# Nanobody variants against a GIY-YIG nuclease family protein

The target is a GIY-YIG nuclease family protein from Gammaproteobacteria.

Target sequence: MGKNKKYSIYILECCDGSYYTGITSDLQHRVDVHNSAGKYCAQHTKSRRPVKLVFSISNIESGFLARSGEKYIKSLTRAKKEKLIANDENMINLLLKRIFNDDV

Starting nanobody: EVQLVESGGGLVQPGRSLTLSCAASGSISSKSRMGWYRQAPGKQRELVAAIVGSATIYADSVKGRFTISRDNAKNSIYLQMNSLRPEDTALYYCARGDVVRLGEHYWGQGTQVTVSS

Folding the sequences together gives this model.
Amino acid sequence: MGKNKKYSIYILECCDGSYYTGITSDLQHRVDVHNSAGKYCAQHTKSRRPVKLVFSISNIESGFLARSGEKYIKSLTRAKKEKLIANDENMINLLLKRIFNDDV
Amino acid sequence: EVQLVESGGGLVQPGRSLTLSCAASGSISSKSRMGWYRQAPGKQRELVAAIVGSATIYADSVKGRFTISRDNAKNSIYLQMNSLRPEDTALYYCARGDVVRLGEHYWGQGTQVTVSS
Repeated sequence: MGKNKKYSIYILECCDGSYYTGITSDLQHRVDVHNSAGKYCAQHTKSRRPVKLVFSISNIESGFLARSGEKYIKSLTRAKKEKLIANDENMINLLLKRIFNDDV
Repeated sequence: EVQLVESGGGLVQPGRSLTLSCAASGSISSKSRMGWYRQAPGKQRELVAAIVGSATIYADSVKGRFTISRDNAKNSIYLQMNSLRPEDTALYYCARGDVVRLGEHYWGQGTQVTVSS
């Protein structure tokens, strides 16, 4: 069992069509919490269930990088978020460069 | 000049596994954006998995079944494909993101994966 935390950045599609962006070290559990409206459910998703995981990036070793990527995704227009969700090649490359400061 | 050479494709039965390999001719760094894409007949090319450093993205249809990995010493990436299904049948391409032109990739020739009884 791994000892070092790895982070995911994710996007949920809510029942009203809105998107929620978050980070977590346990993606499956976090999605379950959002759908249960339990103790730790985020305010945005609580009234907009069910939610569906529509995008994620995983195995991020740095919490700082994960938070930076989360902030970047939250700043995107809806159109650009939809490109990420569709795995658009250009948008994926931009995201990865922005998060990881790809020098190559 | 960057060349990407895929290998490891073949004909397999449903439920079986394959490992695809992609060797790059030039140096790749841990920060190079690498990935696997696939195209089935009559369909658009789609992302299967991408990797930069240790971070990964997977298409929903392959999560939990496929694993992308990188070996920087061998200038290579891999795609471990488990629990293969007929809908995984496609030509699989290795890709590397262009350093200068963010919208472009360098592409390999592709390796065919066919999942059939």

All structures and binding outcomes here are computed predictions, not measurements.

## 1. S29G/L102F

Binder Ser29 in CDR1 grazes target Val104, while Leu102 in CDR3 rests against target Leu94 and Lys97. The S29G/L102F variant's predicted affinity is maintained, and the starting nanobody remains the working design. Gly29 makes no lasting contact, Phe102 meets target Asn93 and Leu94, and binder Trp107 leaves target Glu89. The ring seems to trade one set of contacts for a comparable one.

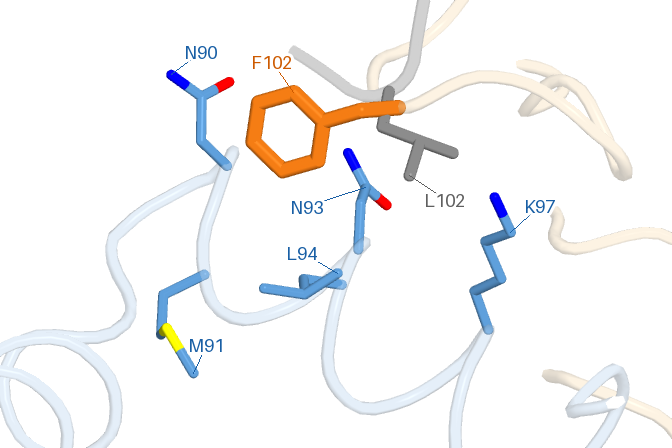
L102F, with the old side chain in gray, the new one in orange and target residues including Asn93, Leu94 and Lys97 in blue. Throughout, dashed lines are the polar contacts of just the one model drawn; the description keeps to bonds found in a majority of the models.

## 2. T56H

Binder Thr56 in CDR2 forms a backbone-to-backbone hydrogen bond with Ser58, on a target strand. Under T56H, predicted binding is worse. The variant has no reliable modelled pose. Threonine's β-branched side chain favors an extended backbone, so histidine may support the strand pairing less well.

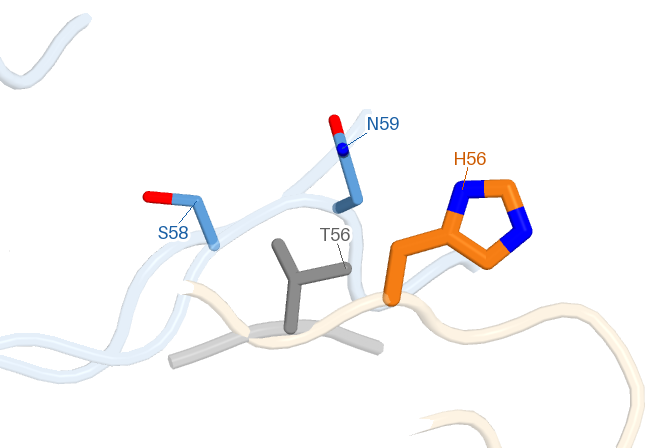
T56H beside target Ser58 and Asn59.

## 3. V52F/I57Y

In CDR2, binder Val52 touches target Leu96 and Phe100, and binder Ile57 touches target Ile57, Ile92 and Leu96. With V52F/I57Y, the binder is predicted to underperform the working design. Its placement is uncertain. Two aromatic rings may be too bulky for this hydrophobic patch, though neither replacement can be blamed individually.

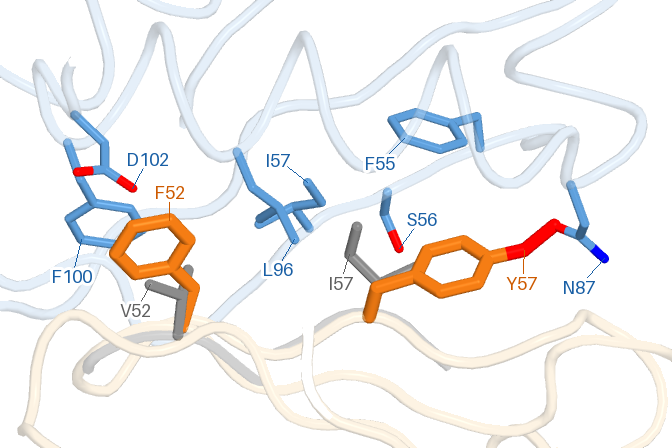
V52F/I57Y with target residues including Phe55, Ile57, Leu96 and Phe100.

## 4. S54G

Binder Ser54 in CDR2 hydrogen-bonds to Glu61 and the backbone of Asn59, both in a target loop. The S54G variant's predicted affinity decreases. No dependable pose emerges, but glycine removes the hydroxyl and makes the backbone more flexible, and either change could loosen the hold on this loop.

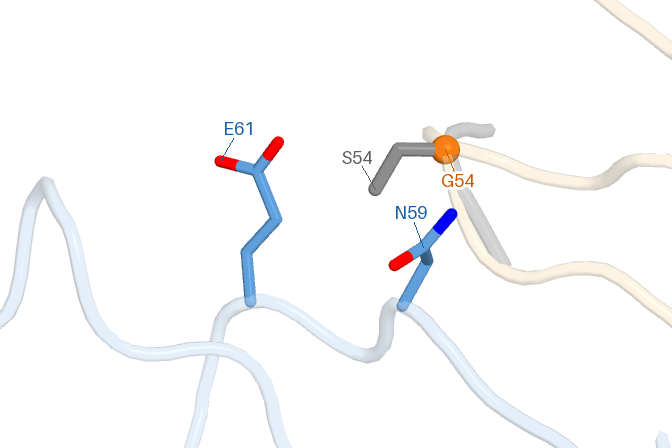
S54G near target Asn59 and Glu61.

## 5. G53R

Binder Gly53 in CDR2 has no stable contact with the target. Under G53R, predicted binding is better, and this variant becomes the working design. Arg53 forms salt bridges with target Glu61 and Asp102 and lies against Phe100. Arginine probably suits the site because its charged tip reaches acidic groups while its long stem covers the ring.

Elsewhere, binder Arg33 gains a hydrogen bond to target Asn93, binder Ser54 loses its bond to target Glu61, and binder His105 lets go of target Glu89 and Asn93.

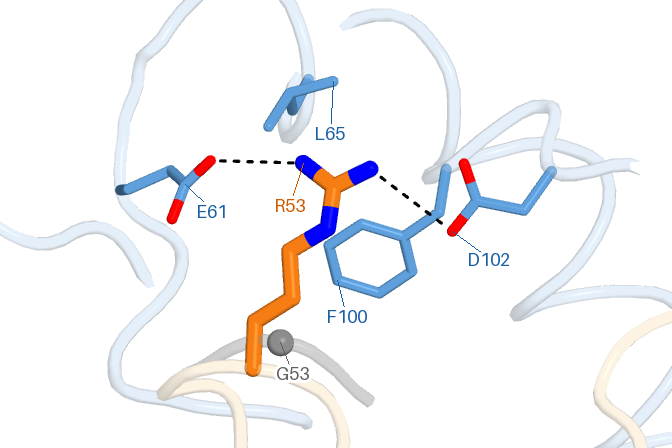
G53R among target Glu61, Leu65, Phe100 and Asp102.

## 6. A55S

Binder Ala55 in CDR2 nestles against target Ile57, Ile60 and Phe100. With A55S, the binder is predicted to underperform the working design by a wide margin. It cannot be placed with confidence. Serine is only a little larger than alanine, so the likely cost is burying a polar hydroxyl among nonpolar side chains.

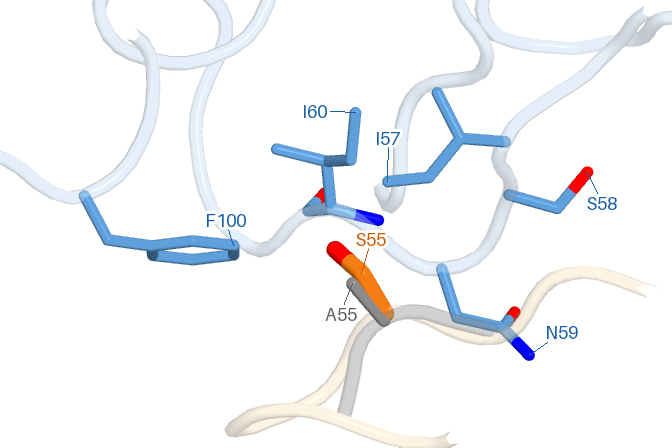
A55S laid onto the earlier design's pose, near target Ile57, Ile60 and Phe100.

## 7. V100Y/L102M

In the working design's CDR3, Val100 touches target Asp103 and Leu102 touches target Asn93. The V100Y/L102M variant's computed affinity is maintained, and neither replacement is kept. Tyr100 finds no consistent partner, while Met102 contacts target Leu94. Binder Lys31 and Arg53 both lose contact with target Asp102, which suggests that those interactions contribute little.

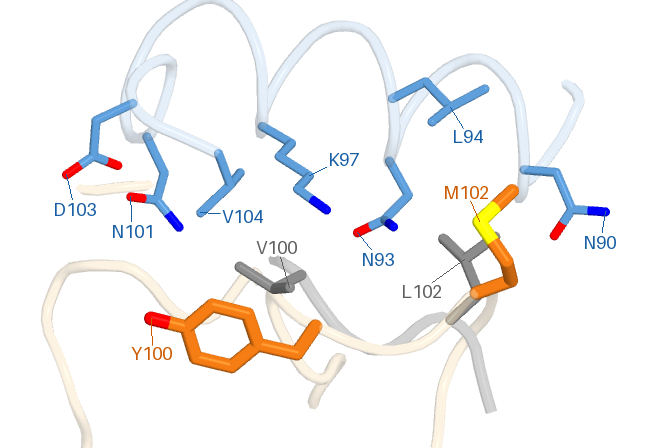
V100Y/L102M with target residues including Asn93, Leu94 and Asp103.

## 8. R33M/A55D

Binder Arg33 in CDR1 hydrogen-bonds to Asn93 and leans on Leu96, both on a target helix. Binder Ala55 sits against target Ile57, Ile60 and Phe100. Under R33M/A55D, predicted binding is far worse. The pose is unresolved. A carboxylate in the hydrophobic site around Ala55 is a plausible cause, although losing the arginine may also matter.

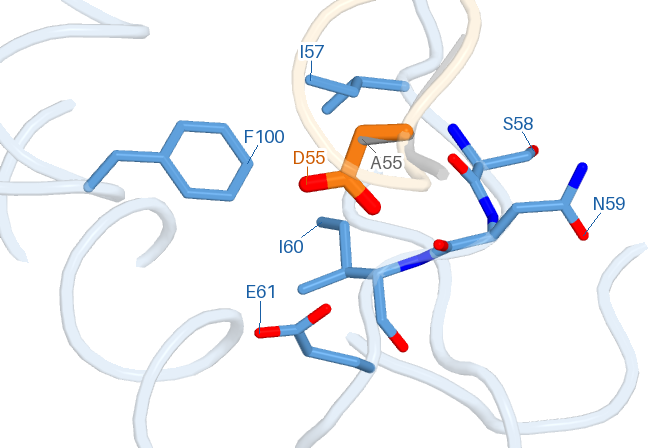
A55D laid onto the earlier design's pose, near target Ile57, Ile60, Glu61 and Phe100.

## 9. R33G/A55R

The same binder residues change: Arg33, which contacts target Asn93 and Leu96, and Ala55, which contacts target Ile57, Ile60 and Phe100. With R33G/A55R, the binder is predicted to fall far short of the working design. No trustworthy pose is available. Glycine leaves no side chain to meet the helix, and arginine probably overfills the alanine's space, but the two effects cannot be separated.

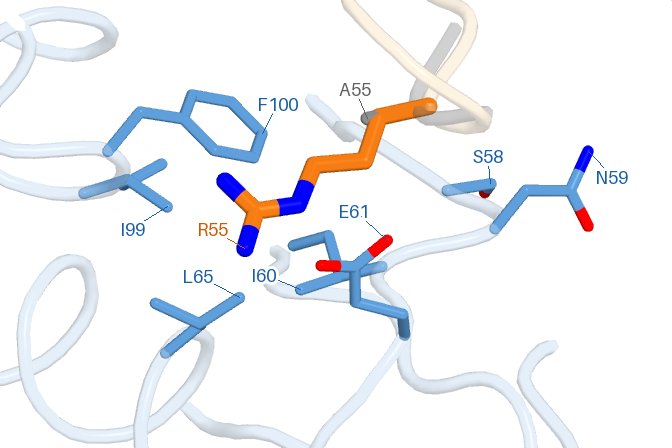
A55R laid onto the earlier design's pose, near target Ile60, Leu65, Ile99 and Phe100.

## 10. A55Y/A59K

Binder Ala55 faces target Ile57, Ile60 and Phe100, whereas binder Ala59, further along CDR2, only brushes target Asn87. The A55Y/A59K variant's predicted affinity decreases sharply. Its contacts cannot be assigned reliably. Crowding by tyrosine would fit the other results at position 55, though a contribution from lysine is not excluded.

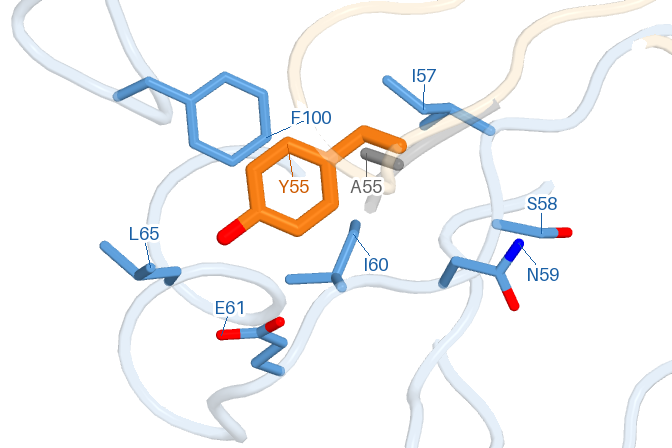
A55Y with target residues including Ile57, Ile60 and Phe100.

## 11. D98S

Binder Asp98 in CDR3 lies against target Val104. Under D98S, predicted binding is essentially unaffected, and the working design keeps aspartate. Ser98 has no persistent contact, and binder Arg53 loses its salt bridge to target Asp102. These contacts with the target's C-terminal end appear dispensable.

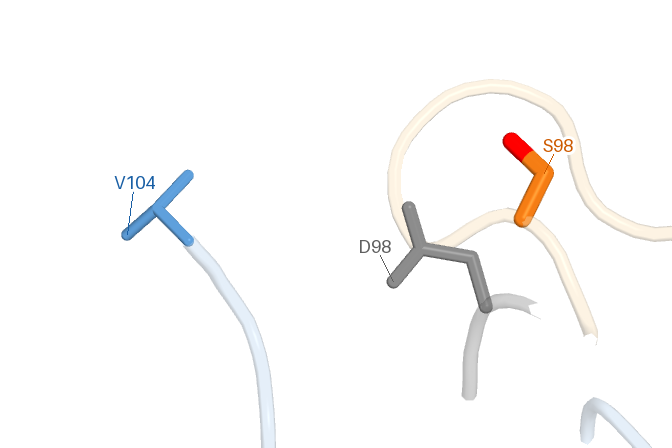
D98S beside target Val104.

## 12. L102I

Binder Leu102 rests on Asn93 in the target helix. With L102I, the binder is expected to perform like the working design, which stays unchanged. Ile102 contacts target Leu94 and Lys97 instead. Together with the phenylalanine and methionine variants, this suggests that the helix surface accepts several hydrophobic shapes.

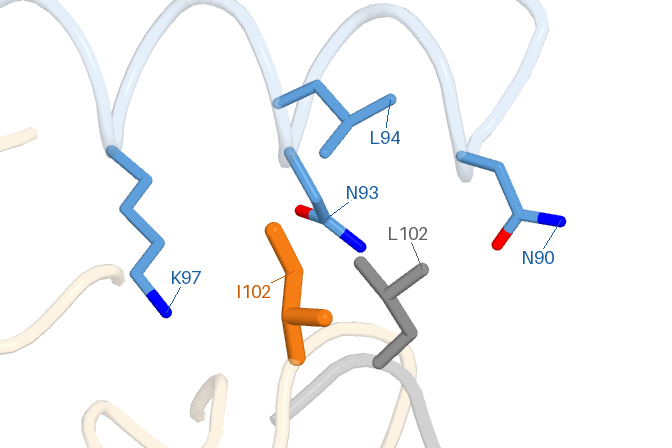
L102I alongside target Asn90, Asn93, Leu94 and Lys97.

## 13. V52L

Binder Val52 sits against target Leu96 and Phe100. The V52L variant's modelled affinity is maintained, and valine stays. Leu52 touches the same pair, while binder Lys31 loses contact with target Asp102. There seems to be room for a slightly longer aliphatic side chain, but no benefit from it.

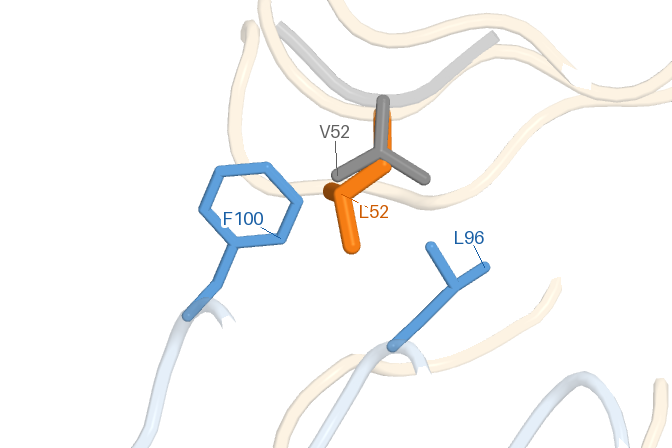
V52L beside target Leu96 and Phe100.

## 14. R33W

Binder Arg33 hydrogen-bonds to target Asn93 and contacts Leu96. Under R33W, predicted binding is about the same, and the replacement is not carried forward. Trp33 reproduces both interactions, although binder Lys31 and Arg53 part from target Asp102. Like arginine, tryptophan combines a hydrogen-bond donor with a broad surface, so positive charge appears unnecessary here.

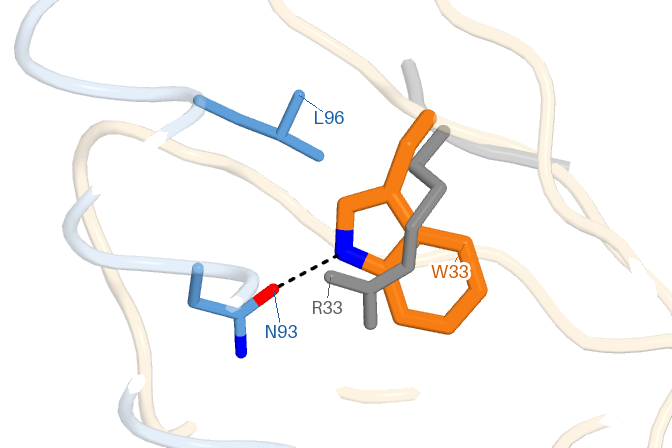
R33W next to target Asn93 and Leu96.

## 15. T56P

Binder Thr56 pairs its backbone with that of target Ser58. With T56P, the binder is predicted to underperform the working design severely. There is no convincing pose to inspect. Proline lacks a backbone amide hydrogen and restricts the chain's shape, so it probably disrupts the pairing more directly than histidine does.

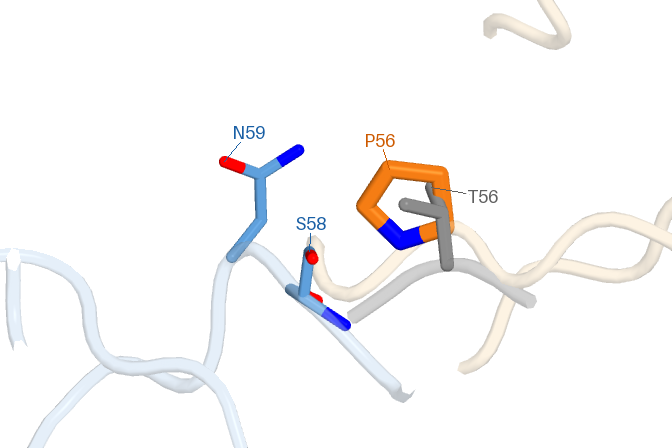
T56P laid onto the earlier design's pose, beside target Ser58 and Asn59.

## 16. R33N

Binder Arg33 meets the target helix at Asn93 and Leu96. The R33N variant's predicted affinity decreases. Asn33 nevertheless keeps both the hydrogen bond and the packing. Binder Arg53 gains packing against target Glu61, binder Ser54 bonds to target Lys6, and binder Lys31 leaves target Asp102. These contacts do not explain the decline. Asparagine may simply cover less of the helix than arginine or tryptophan.

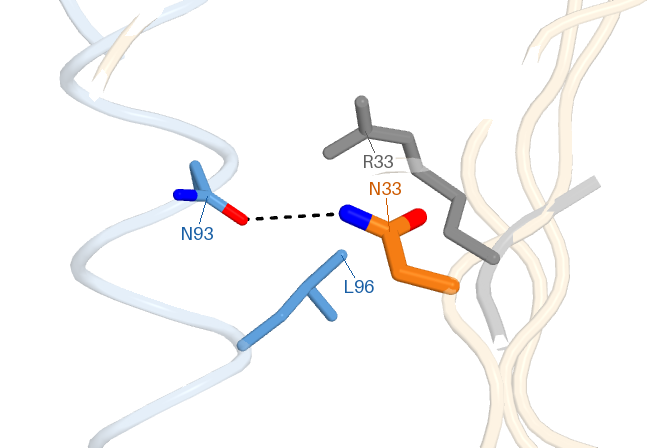
R33N next to target Asn93 and Leu96.

## 17. S29W/V99I

Binder Ser29 has no regular partner in the working design, and Val99 in CDR3 touches target Leu96. Under S29W/V99I, predicted binding is better, and both replacements join G53R in the working design. Trp29 also lacks a regular partner, while Ile99 reaches target Phe100 as well as Leu96. Fuller coverage of this hydrophobic face is a plausible reason, but neither replacement is tested alone.

Binder Arg53 also switches a salt bridge from target Asp102 to Asp103, and the backbone of binder Val100 bonds to target Lys97. Binder Lys31 loses target Asp102, and framework Arg45 loses its salt bridge to target Glu89.

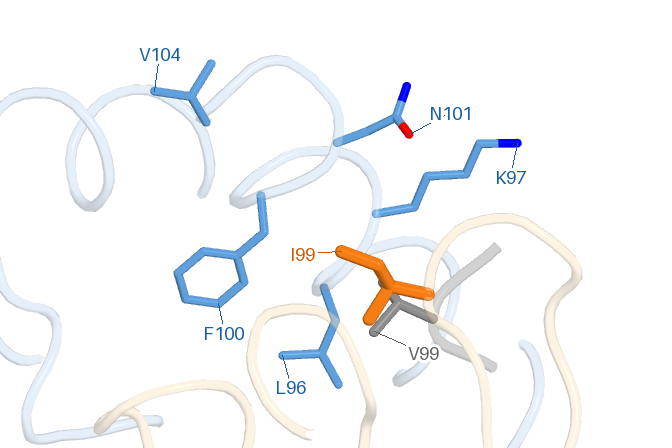
V99I with target residues including Leu96, Lys97 and Phe100.

## 18. E104I

Binder Glu104 in CDR3 lies close to target Glu89, which is also negatively charged. With E104I, the binder is predicted to outperform the working design, and it takes over that role. Ile104 hardly reaches Glu89, so the gain more likely comes from removing repulsion than from its own packing. Binder Ile57 gains contact with target Phe55 and binder Ile99 with target Asn101, while the backbone bond from binder Val100 to target Lys97 disappears.

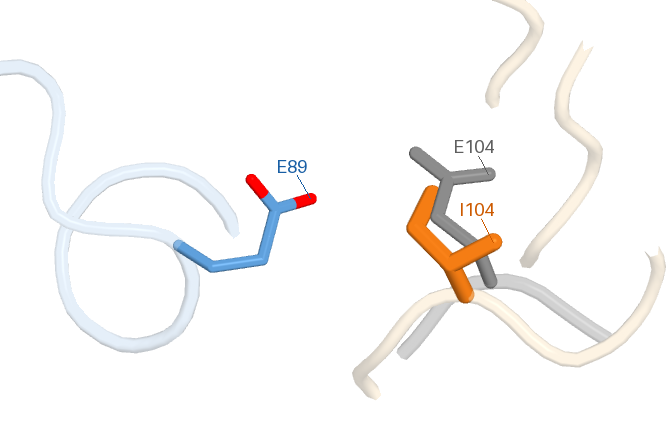
E104I near target Glu89.

## 19. I99L/I104F

Binder Ile99 now contacts target Leu96, Lys97, Phe100 and Asn101, and binder Ile104 skims target Glu89. The I99L/I104F variant's predicted affinity decreases greatly, so both isoleucines stay. Leu99 retains only Phe100, and Phe104 makes glancing contact with target Glu89 and Asn93.

Binder Lys31 loses its hydrogen bond and packing with target Asn101, and binder Arg33 loses a salt bridge to target Glu89. Binder Ala55 gains a backbone bond to target Asn59, and binder Ile57 gains contact with target Leu96, evidently without compensating. Leucine's different branching may fit the helix poorly, though the phenylalanine could share responsibility.

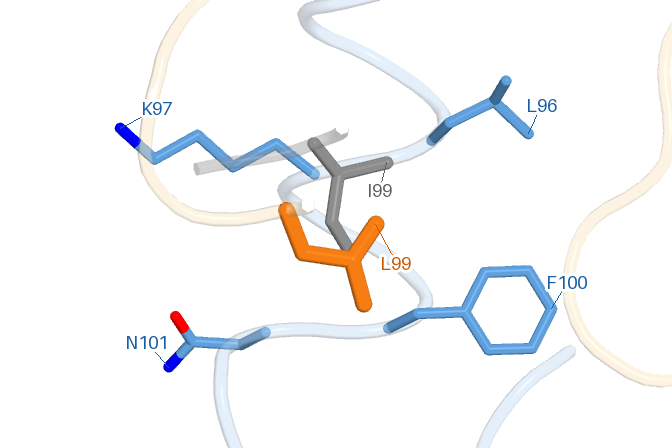
I99L among target Leu96, Lys97, Phe100 and Asn101.

## The final design

Variant 18 ranks best overall and carries S29W/G53R/V99I/E104I. It is predicted to bind far better than the starting nanobody, and its interface is modelled with confidence.

Final sequence: EVQLVESGGGLVQPGRSLTLSCAASGSIWSKSRMGWYRQAPGKQRELVAAIVRSATIYADSVKGRFTISRDNAKNSIYLQMNSLRPEDTALYYCARGDIVRLGIHYWGQGTQVTVSS

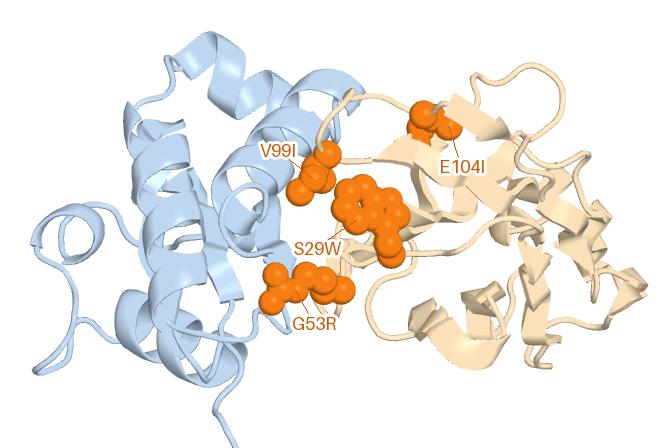
The whole final complex, with the target in pale blue, the binder in pale orange and the side chains that differ from the start as orange spheres.

## What this target wants from a binder

The predictions favor a closely fitted CDR2. Arg53 reaches target Glu61 and Asp103 while covering Phe100, Ser54 bonds to the backbone of target Asn59, and Thr56 pairs with target Ser58. Position 55 favors small, nonpolar alanine against target Ile57, Ile60 and Phe100. Valine or leucine at 52 and isoleucine at 57 complete the hydrophobic contact.

Along the target helix, the predictions favor a large hydrogen-bond donor at binder position 33, either arginine or tryptophan. The best design has isoleucine at 99 over target Leu96 and Phe100, and uncharged isoleucine at 104 near target Glu89. Binder positions 98, 100 and 102 appear more tolerant.

The binder changes to avoid are glycine at 54, polar or bulky residues at 55, histidine or proline at 56, asparagine at 33 and a negative charge at 104, along with the combinations V52F/I57Y and I99L/I104F.